Q: A phenylalanine on one of the target's strands has several binder side chains gathered around it. What are these proteins?

A: The target is a lipocalin-like domain-containing protein from Spirosomataceae, and the binder is a 67-residue helical minibinder. All structures and outcomes here are computed, with no experimental check.

Q: Here are the sequences.

Target: MKKTFVLLLLILILTQCATKERQIQGTWKTDSISNFVNGFSHTNNSQDEHWSNFEYNEKNEVFERRKAEFRKYDYKIVSGDSLVYLDSAGNFLNGYKILKLDESHLILKKDQKPYLPGKNQKLYEIRFFSKISSDSISALK

Starting binder: SLDEPLAVAALAIMEMADLSPEEFKAIKKYIRKQLKKIAEEESEDIDPDERVRINFFKAMARYILSQ

Folding the sequences together gives this model.
């Protein structure tokens, strides 16, 4: 592989991360959460739950708001499809694979530690979000 | 904690074809006991993330008990 081709791939990867960090900015409502163990699944919908809204800003901060609860994390997007949450000291807290990100939809997958090491257990969670408009955010006051 | 009940339910779903009738019966009994414990302790003020975990366990339990 020529050095020029490797450089172009690196530039494309870096551009993809910056683009996604711009696209994720804003406030996202949790719509549903699906849990999986191998082929078995179950979905919870937001109509019966008081789930968090997540606000991502241009300073690489994410704010989780749920009723009176408020939590702040730092975030970064790596490799173009990995969303990483960090504490204030820069330690890893959580990681997600971005399955979809556009102007109105965000879908995150989180692989979970298998309950039984050494088994081919595929345990994961998929979270579905929709973007809240600025007008809707004002109405939530 | 739901860690053990979730692990047992997930194991049962993954290994169902390989469990002996005696092992499966013991798992069903354990699952029924855990469902009863959850029903006695469940409240409206449960953290939503914990509610999701409880509902996932209940879904797995319903499937296992129907087998």
């Amino acid at each position: 592989m020529k050095k020029t081709f490797v450089l172009l791939l690196l530039i494309l990867i870096l551009t993809q991360c910056a683009t996604k960090e711009r696209q994720i900015q804003g406030t996202w409502k949790t719509d549903s959460i699906s849990n999986f163990v191998n082929g078995f699944s179950h979905t919870n919908n937001s109509q019966d739950e008081h789930w968090s809204n997540f606000e991502y800003n241009e300073k690489n901060e994410v704010f989780e708001r749920r009723k009176a609860e408020f939590r702040k994390y730092d975030y970064k997007i790596v490799s173009g499809d990995s969303l990483v949450y960090l504490d204030s000291a820069g330690n890893f807290l959580n990681g997600y694979k971005i399955l979809k990100l556009d102007e109105s939809h965000l879908i995150l997958k989180k692989d979970q530690k298998p309950y039984l090491p050494g088994k081919n257990q595929k345990l994961y969670e998929i979270r579905f979000f929709s973007k809240i408009s600025s007008d809707s955010i004002s109405a939530l006051k | 904690s739901l860690d053990e009940p979730l692990a047992v339910a997930a194991l049962a779903i993954m290994e169902m074809a390989d469990l002996s009738p005696e092992e499966f019966k013991a798992i069903k009994k354990y699952i029924r006991k855990q469902l009863k414990k959850i029903a006695e302790e469940e409240s409206e003020d449960i953290d939503p993330d914990e509610r999701v975990r409880i509902n996932f366990f209940k879904a797995m339990a319903r499937y296992i008990l129907s087998q």

How do they meet?

A: That phenylalanine is target Phe40. The binder's third helix covers it and the neighbouring strands, while the first helix also reaches the target loop holding Tyr115 and Leu116.

Q: What's the binding outcome of Ile13→Thr?

A: No meaningful shift is predicted. In the first helix, the smaller, more polar threonine still rests against target Phe40. The starting design remains the running best.

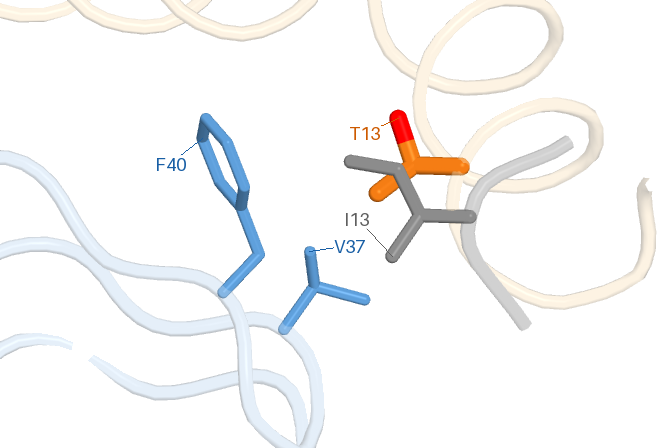
Ile13→Thr near target Val37 and Phe40, with the old side chain gray, the new one orange and target residues blue. In every panel, a dashed line is a polar contact in that particular model; a bond that most other predictions lack is treated as absent in the text.

Q: True or false: Ala59→Trp would cost the binder some binding.

A: True, and the predicted loss is large. Ala59 in the third helix lies against target Phe40 and His42. With tryptophan, no reliable bound arrangement emerges, probably because there is too little room.

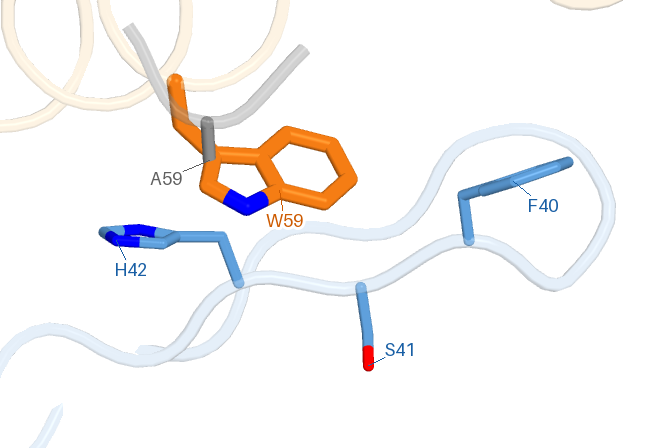
Ala59→Trp with target Phe40, Ser41 and His42.

Q: Does Met14→Asn reduce binding?

A: No, modelled binding holds. This first-helix position trades contact with target Val37, Asn38 and Gln121 for a hydrogen bond to Asn38, which may compensate.

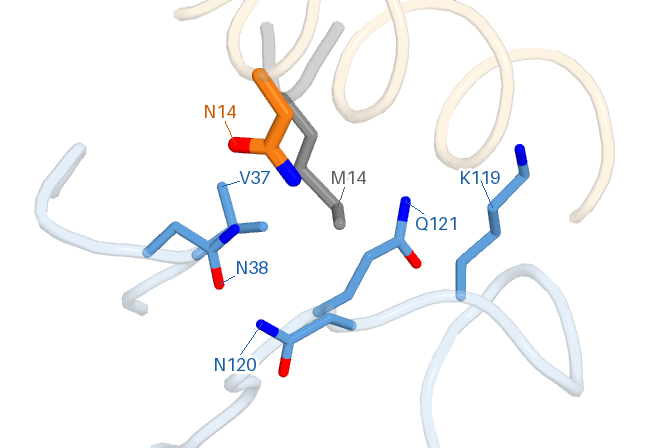
Met14→Asn with target Val37, Asn38 and Gln121.

Q: Does Glu15→Asp make this a weaker binder?

A: Not weaker, just equivalent in the prediction. The shorter acid keeps the first helix's salt bridge to target Lys119.

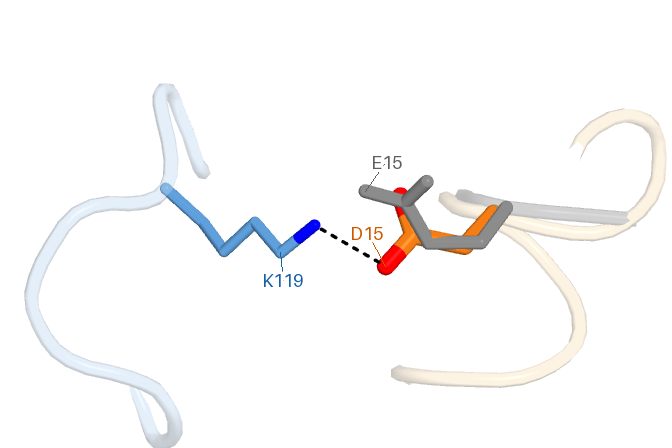
Glu15→Asp with target Lys119.

Q: What's the verdict on Met60→Phe?

A: Unfavourable, with weaker predicted binding. The ring keeps the third helix's contact with target Phe40 and adds Val37, but binder Phe56 loses target Phe36, and binder Ala59 loses Phe40. Its rigid bulk may displace its neighbours.

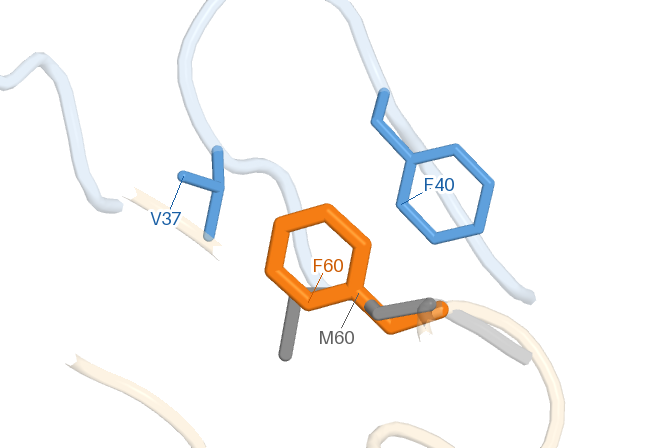
Met60→Phe with target Val37 and Phe40.

Q: Describe how the Phe56→His variant binds compared with the running best.

A: Far more weakly, as modelled. Phe56 in the third helix spans target Asn35, Phe36, Val37, Phe40 and His42. Histidine keeps only Asn35, apparently giving up broad packing with nothing in return.

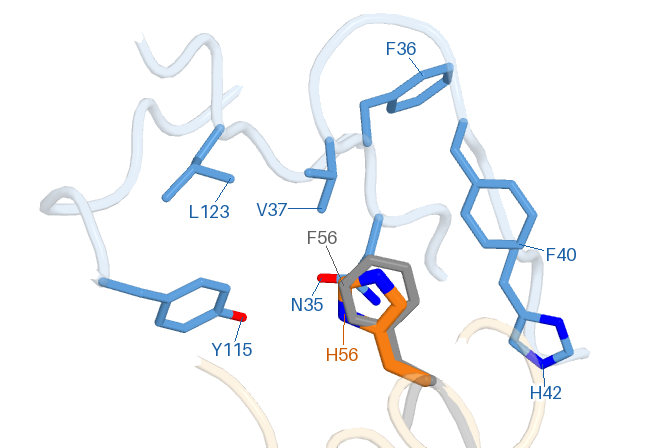
Phe56→His with target Asn35, Phe36, Val37, Phe40 and His42.

Q: What's the outcome of Ala7→Met with Phe56→Val?

A: A large predicted reduction. In the first helix, Met7 keeps target Tyr115 and adds Leu116, while Val56 retains only Asn35. That resembles the histidine variant, though neither mutation is isolated here.

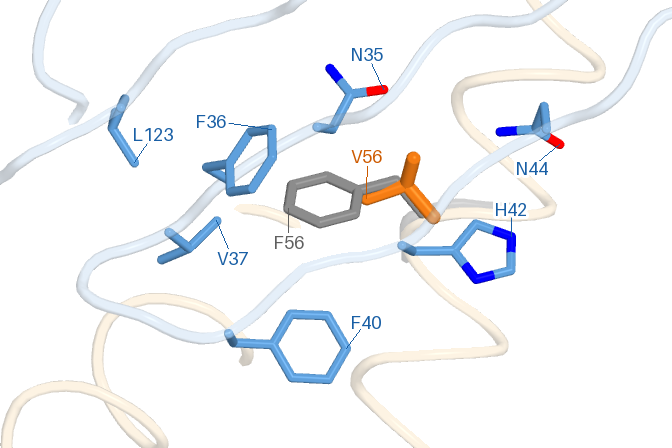
Phe56→Val with target Asn35, Val37, Phe40 and His42.

Q: True or false: Leu6→Phe would cost some binding.

A: False; predicted binding is retained. Leucine lies against target Tyr115, whereas phenylalanine only grazes it. New contacts further along the first helix, from Ala10 to target Val37 and Met14 to target Leu123, may offset that.

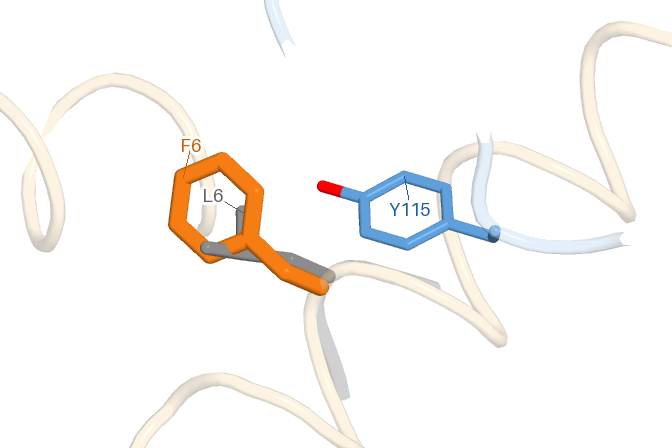
Leu6→Phe with target Tyr115.

Q: Does Pro48→Glu reduce binding?

A: No, it increases predicted binding, and this variant becomes the running best. At the start of the third helix, proline touches target His50, Trp51 and Arg66. Glutamate stays against Trp51 and hydrogen-bonds to both the side chain and backbone of Ser52, bonds proline cannot make and a likely source of the gain. Binder Asp45 also forms a salt bridge with target Lys67.

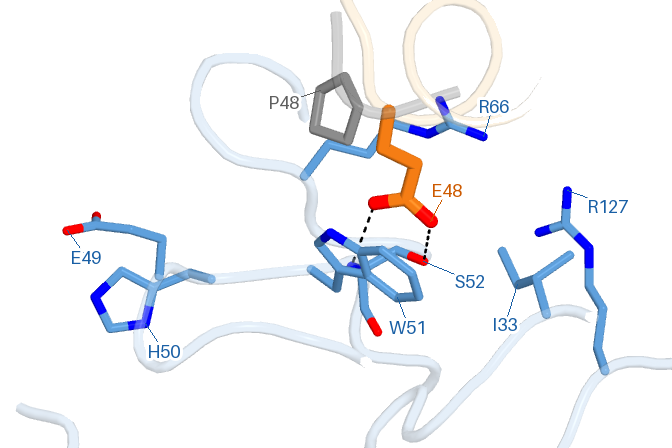
Pro48→Glu with target His50, Trp51, Ser52 and Arg66.

Q: Do Glu15→Tyr and Phe56→Thr together make a weaker binder?

A: Stronger, in fact, by prediction, so both carry forward. Tyr15 replaces the salt bridge with packing against target Lys119 and a hydrogen bond to the Asn120 backbone. Thr56 keeps only Asn35 of phenylalanine's contacts, but its hydroxyl can bond where valine cannot, and it finds target Asn44. Binder Ala10 and Ile13 also reach target Val37. The credit cannot be divided from this variant.

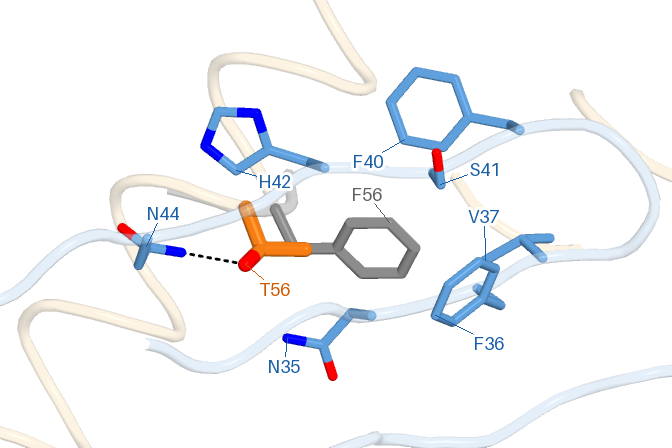
Phe56→Thr with target Asn35, Phe40 and Asn44.

Q: What's the verdict on Glu48→Tyr with Arg51→Phe?

A: Unfavourable, with weaker modelled binding. Tyr48 adds target Ile33 and still bonds to the Ser52 side chain, but loses the backbone bond and the negative charge beside Arg66. Nearby, binder Phe51 touches target Gln47 and Trp51, where arginine has no lasting contact. Binder Asn55 loses its bond to target Asn44, and Tyr15 leaves Lys119. The added packing seems not to repay these losses, though either mutation could be responsible.

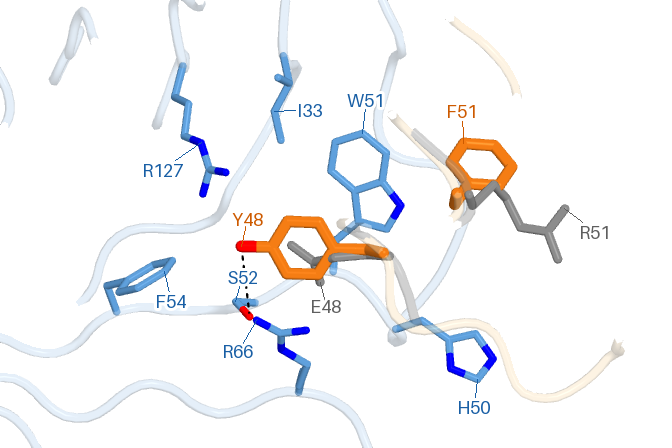
Glu48→Tyr and Arg51→Phe with target Ile33, Trp51, Ser52 and Arg66.

Q: Describe how the Asp3→Glu variant binds compared with the running best.

A: About equally, as computed. Neither acid, at the start of the first helix, keeps hold of the target. Binder Asp45 loses its salt bridge to target Lys67 at no evident cost.

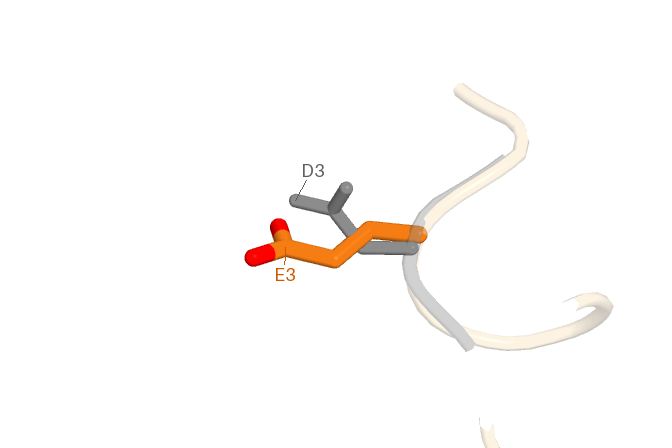
Asp3→Glu, with no target residue near enough to draw.

Q: What's the binding outcome of Tyr15→Ala?

A: A predicted reduction. Alanine reaches neither target Lys119 nor Asn120, and binder Ile13 loses target Val37. This suggests tyrosine contributes, without settling what Thr56 adds.

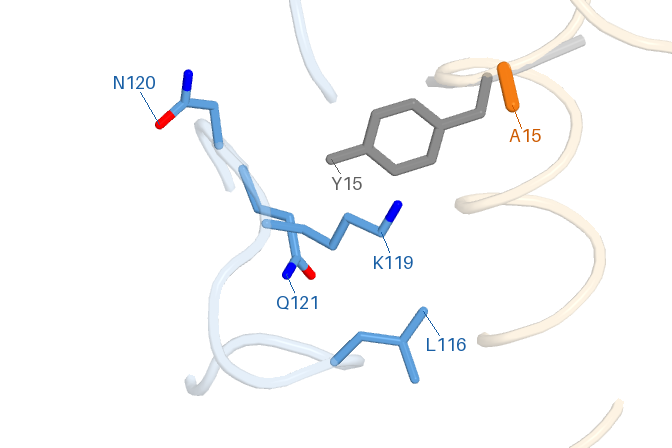
Tyr15→Ala with target Lys119 and Asn120.

Q: True or false: Ser43→Asp would cost some binding.

A: False; modelled binding is retained. This binder loop position makes no persistent target contact with either residue, although binder Met14 gains target Tyr115.

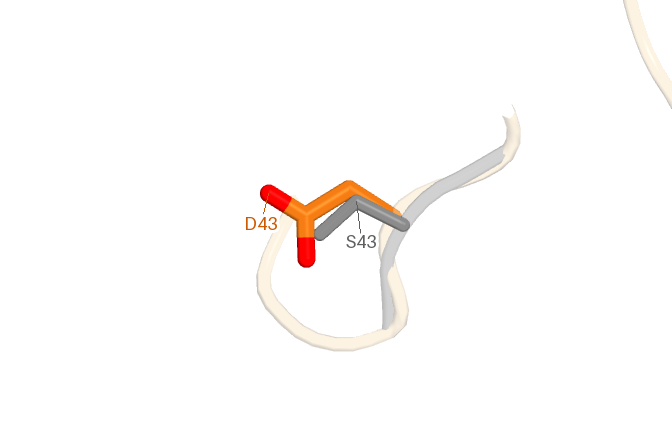
Ser43→Asp, with no target residue near enough to draw.

Q: Does Met60→Leu reduce binding?

A: No, predicted binding rises, and this becomes the running best. Leucine keeps target Phe40 and adds Val37. Phenylalanine reaches both too, so leucine's compact shape may be the difference, though the surrounding design has also changed. The first helix's contacts shift: Asp3 and Glu4 gain target Leu116 and Leu6 gains Tyr115, while Ala7 and Leu11 leave Tyr115 and Ala10 leaves Val37.

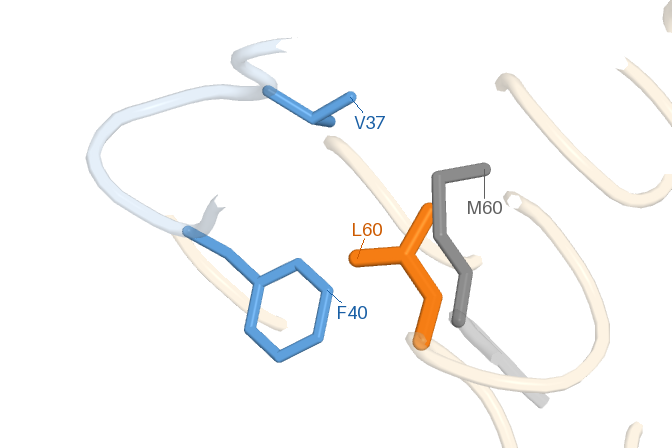
Met60→Leu with target Val37 and Phe40.

Q: On this running best, does Asp3→Glu make a weaker binder?

A: Yes, a weaker one by prediction. Asp3 now touches target Leu116, and glutamate does not. Binder Glu4 and Ala7 also lose Leu116 and Leu6 loses Tyr115, while Ala7 and Leu11 find other contacts on that loop. The mutation probably matters now because the position has joined the interface.

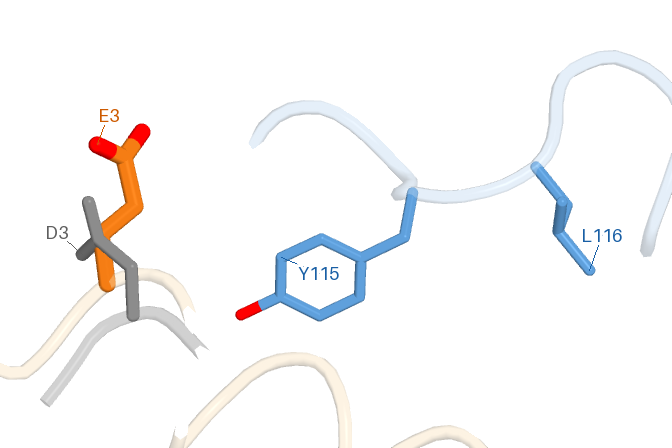
Asp3→Glu with target Tyr115 and Leu116.

Q: What's the verdict on Leu6→Asn with Ala7→Asp?

A: Unfavourable, with much weaker predicted binding. Asn6 loses target Tyr115, and Asp7 trades Leu116 for packing and a hydrogen bond with Tyr115. Binder Asp3 and Glu4 lose Leu116, and Ala10 loses its backbone bond to target Asn38, despite some new packing further along. Two polar groups may suit this largely hydrophobic patch poorly, but their effects are not separated.

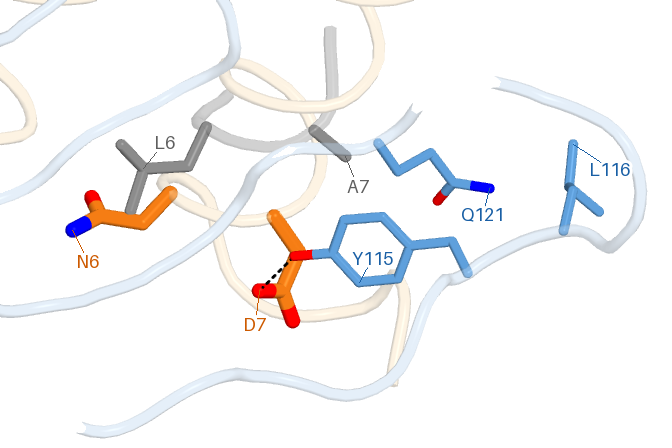
Leu6→Asn and Ala7→Asp with target Tyr115 and Leu116.

Q: Which design is best overall?

A: The one carrying Glu15→Tyr, Pro48→Glu, Phe56→Thr and Met60→Leu. It is predicted to bind far better than the start, with a confidently modelled interface.

Final binder: SLDEPLAVAALAIMYMADLSPEEFKAIKKYIRKQLKKIAEEESEDIDEDERVRINTFKALARYILSQ

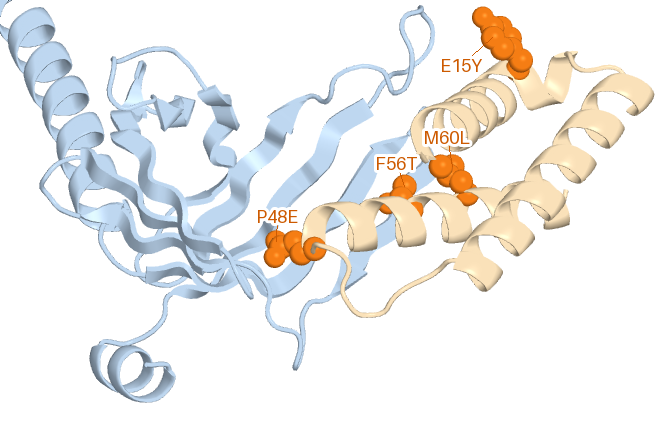
The final complex, with the target pale blue, the binder pale orange and mutated side chains as orange spheres.

Q: What does this target want from a binder?

A: Around target Phe40 and Val37, the predictions favour close hydrophobic packing from binder Ala59, Leu60 and Tyr63, avoiding tryptophan at 59 and phenylalanine at 60. Binder Val52 covers target Ile33, and Asn55 bonds to target Asn44. At 56, histidine and valine appear in much weaker variants. Threonine is accepted alongside Tyr15, though it has no steady contact in the final model.

Near target Arg66 and Arg127, they favour acids: binder Asp47, Glu48 and Asp49 form salt bridges, with Glu48 also bonding to target Ser52.

In the first helix, they favour tyrosine at 15 reaching target Asn120, and the short Asp3 with nonpolar Leu6 and Ala7 against target Tyr115 and Leu116. Trimming 15 to alanine, or making 6 and 7 both polar, is predicted to weaken binding.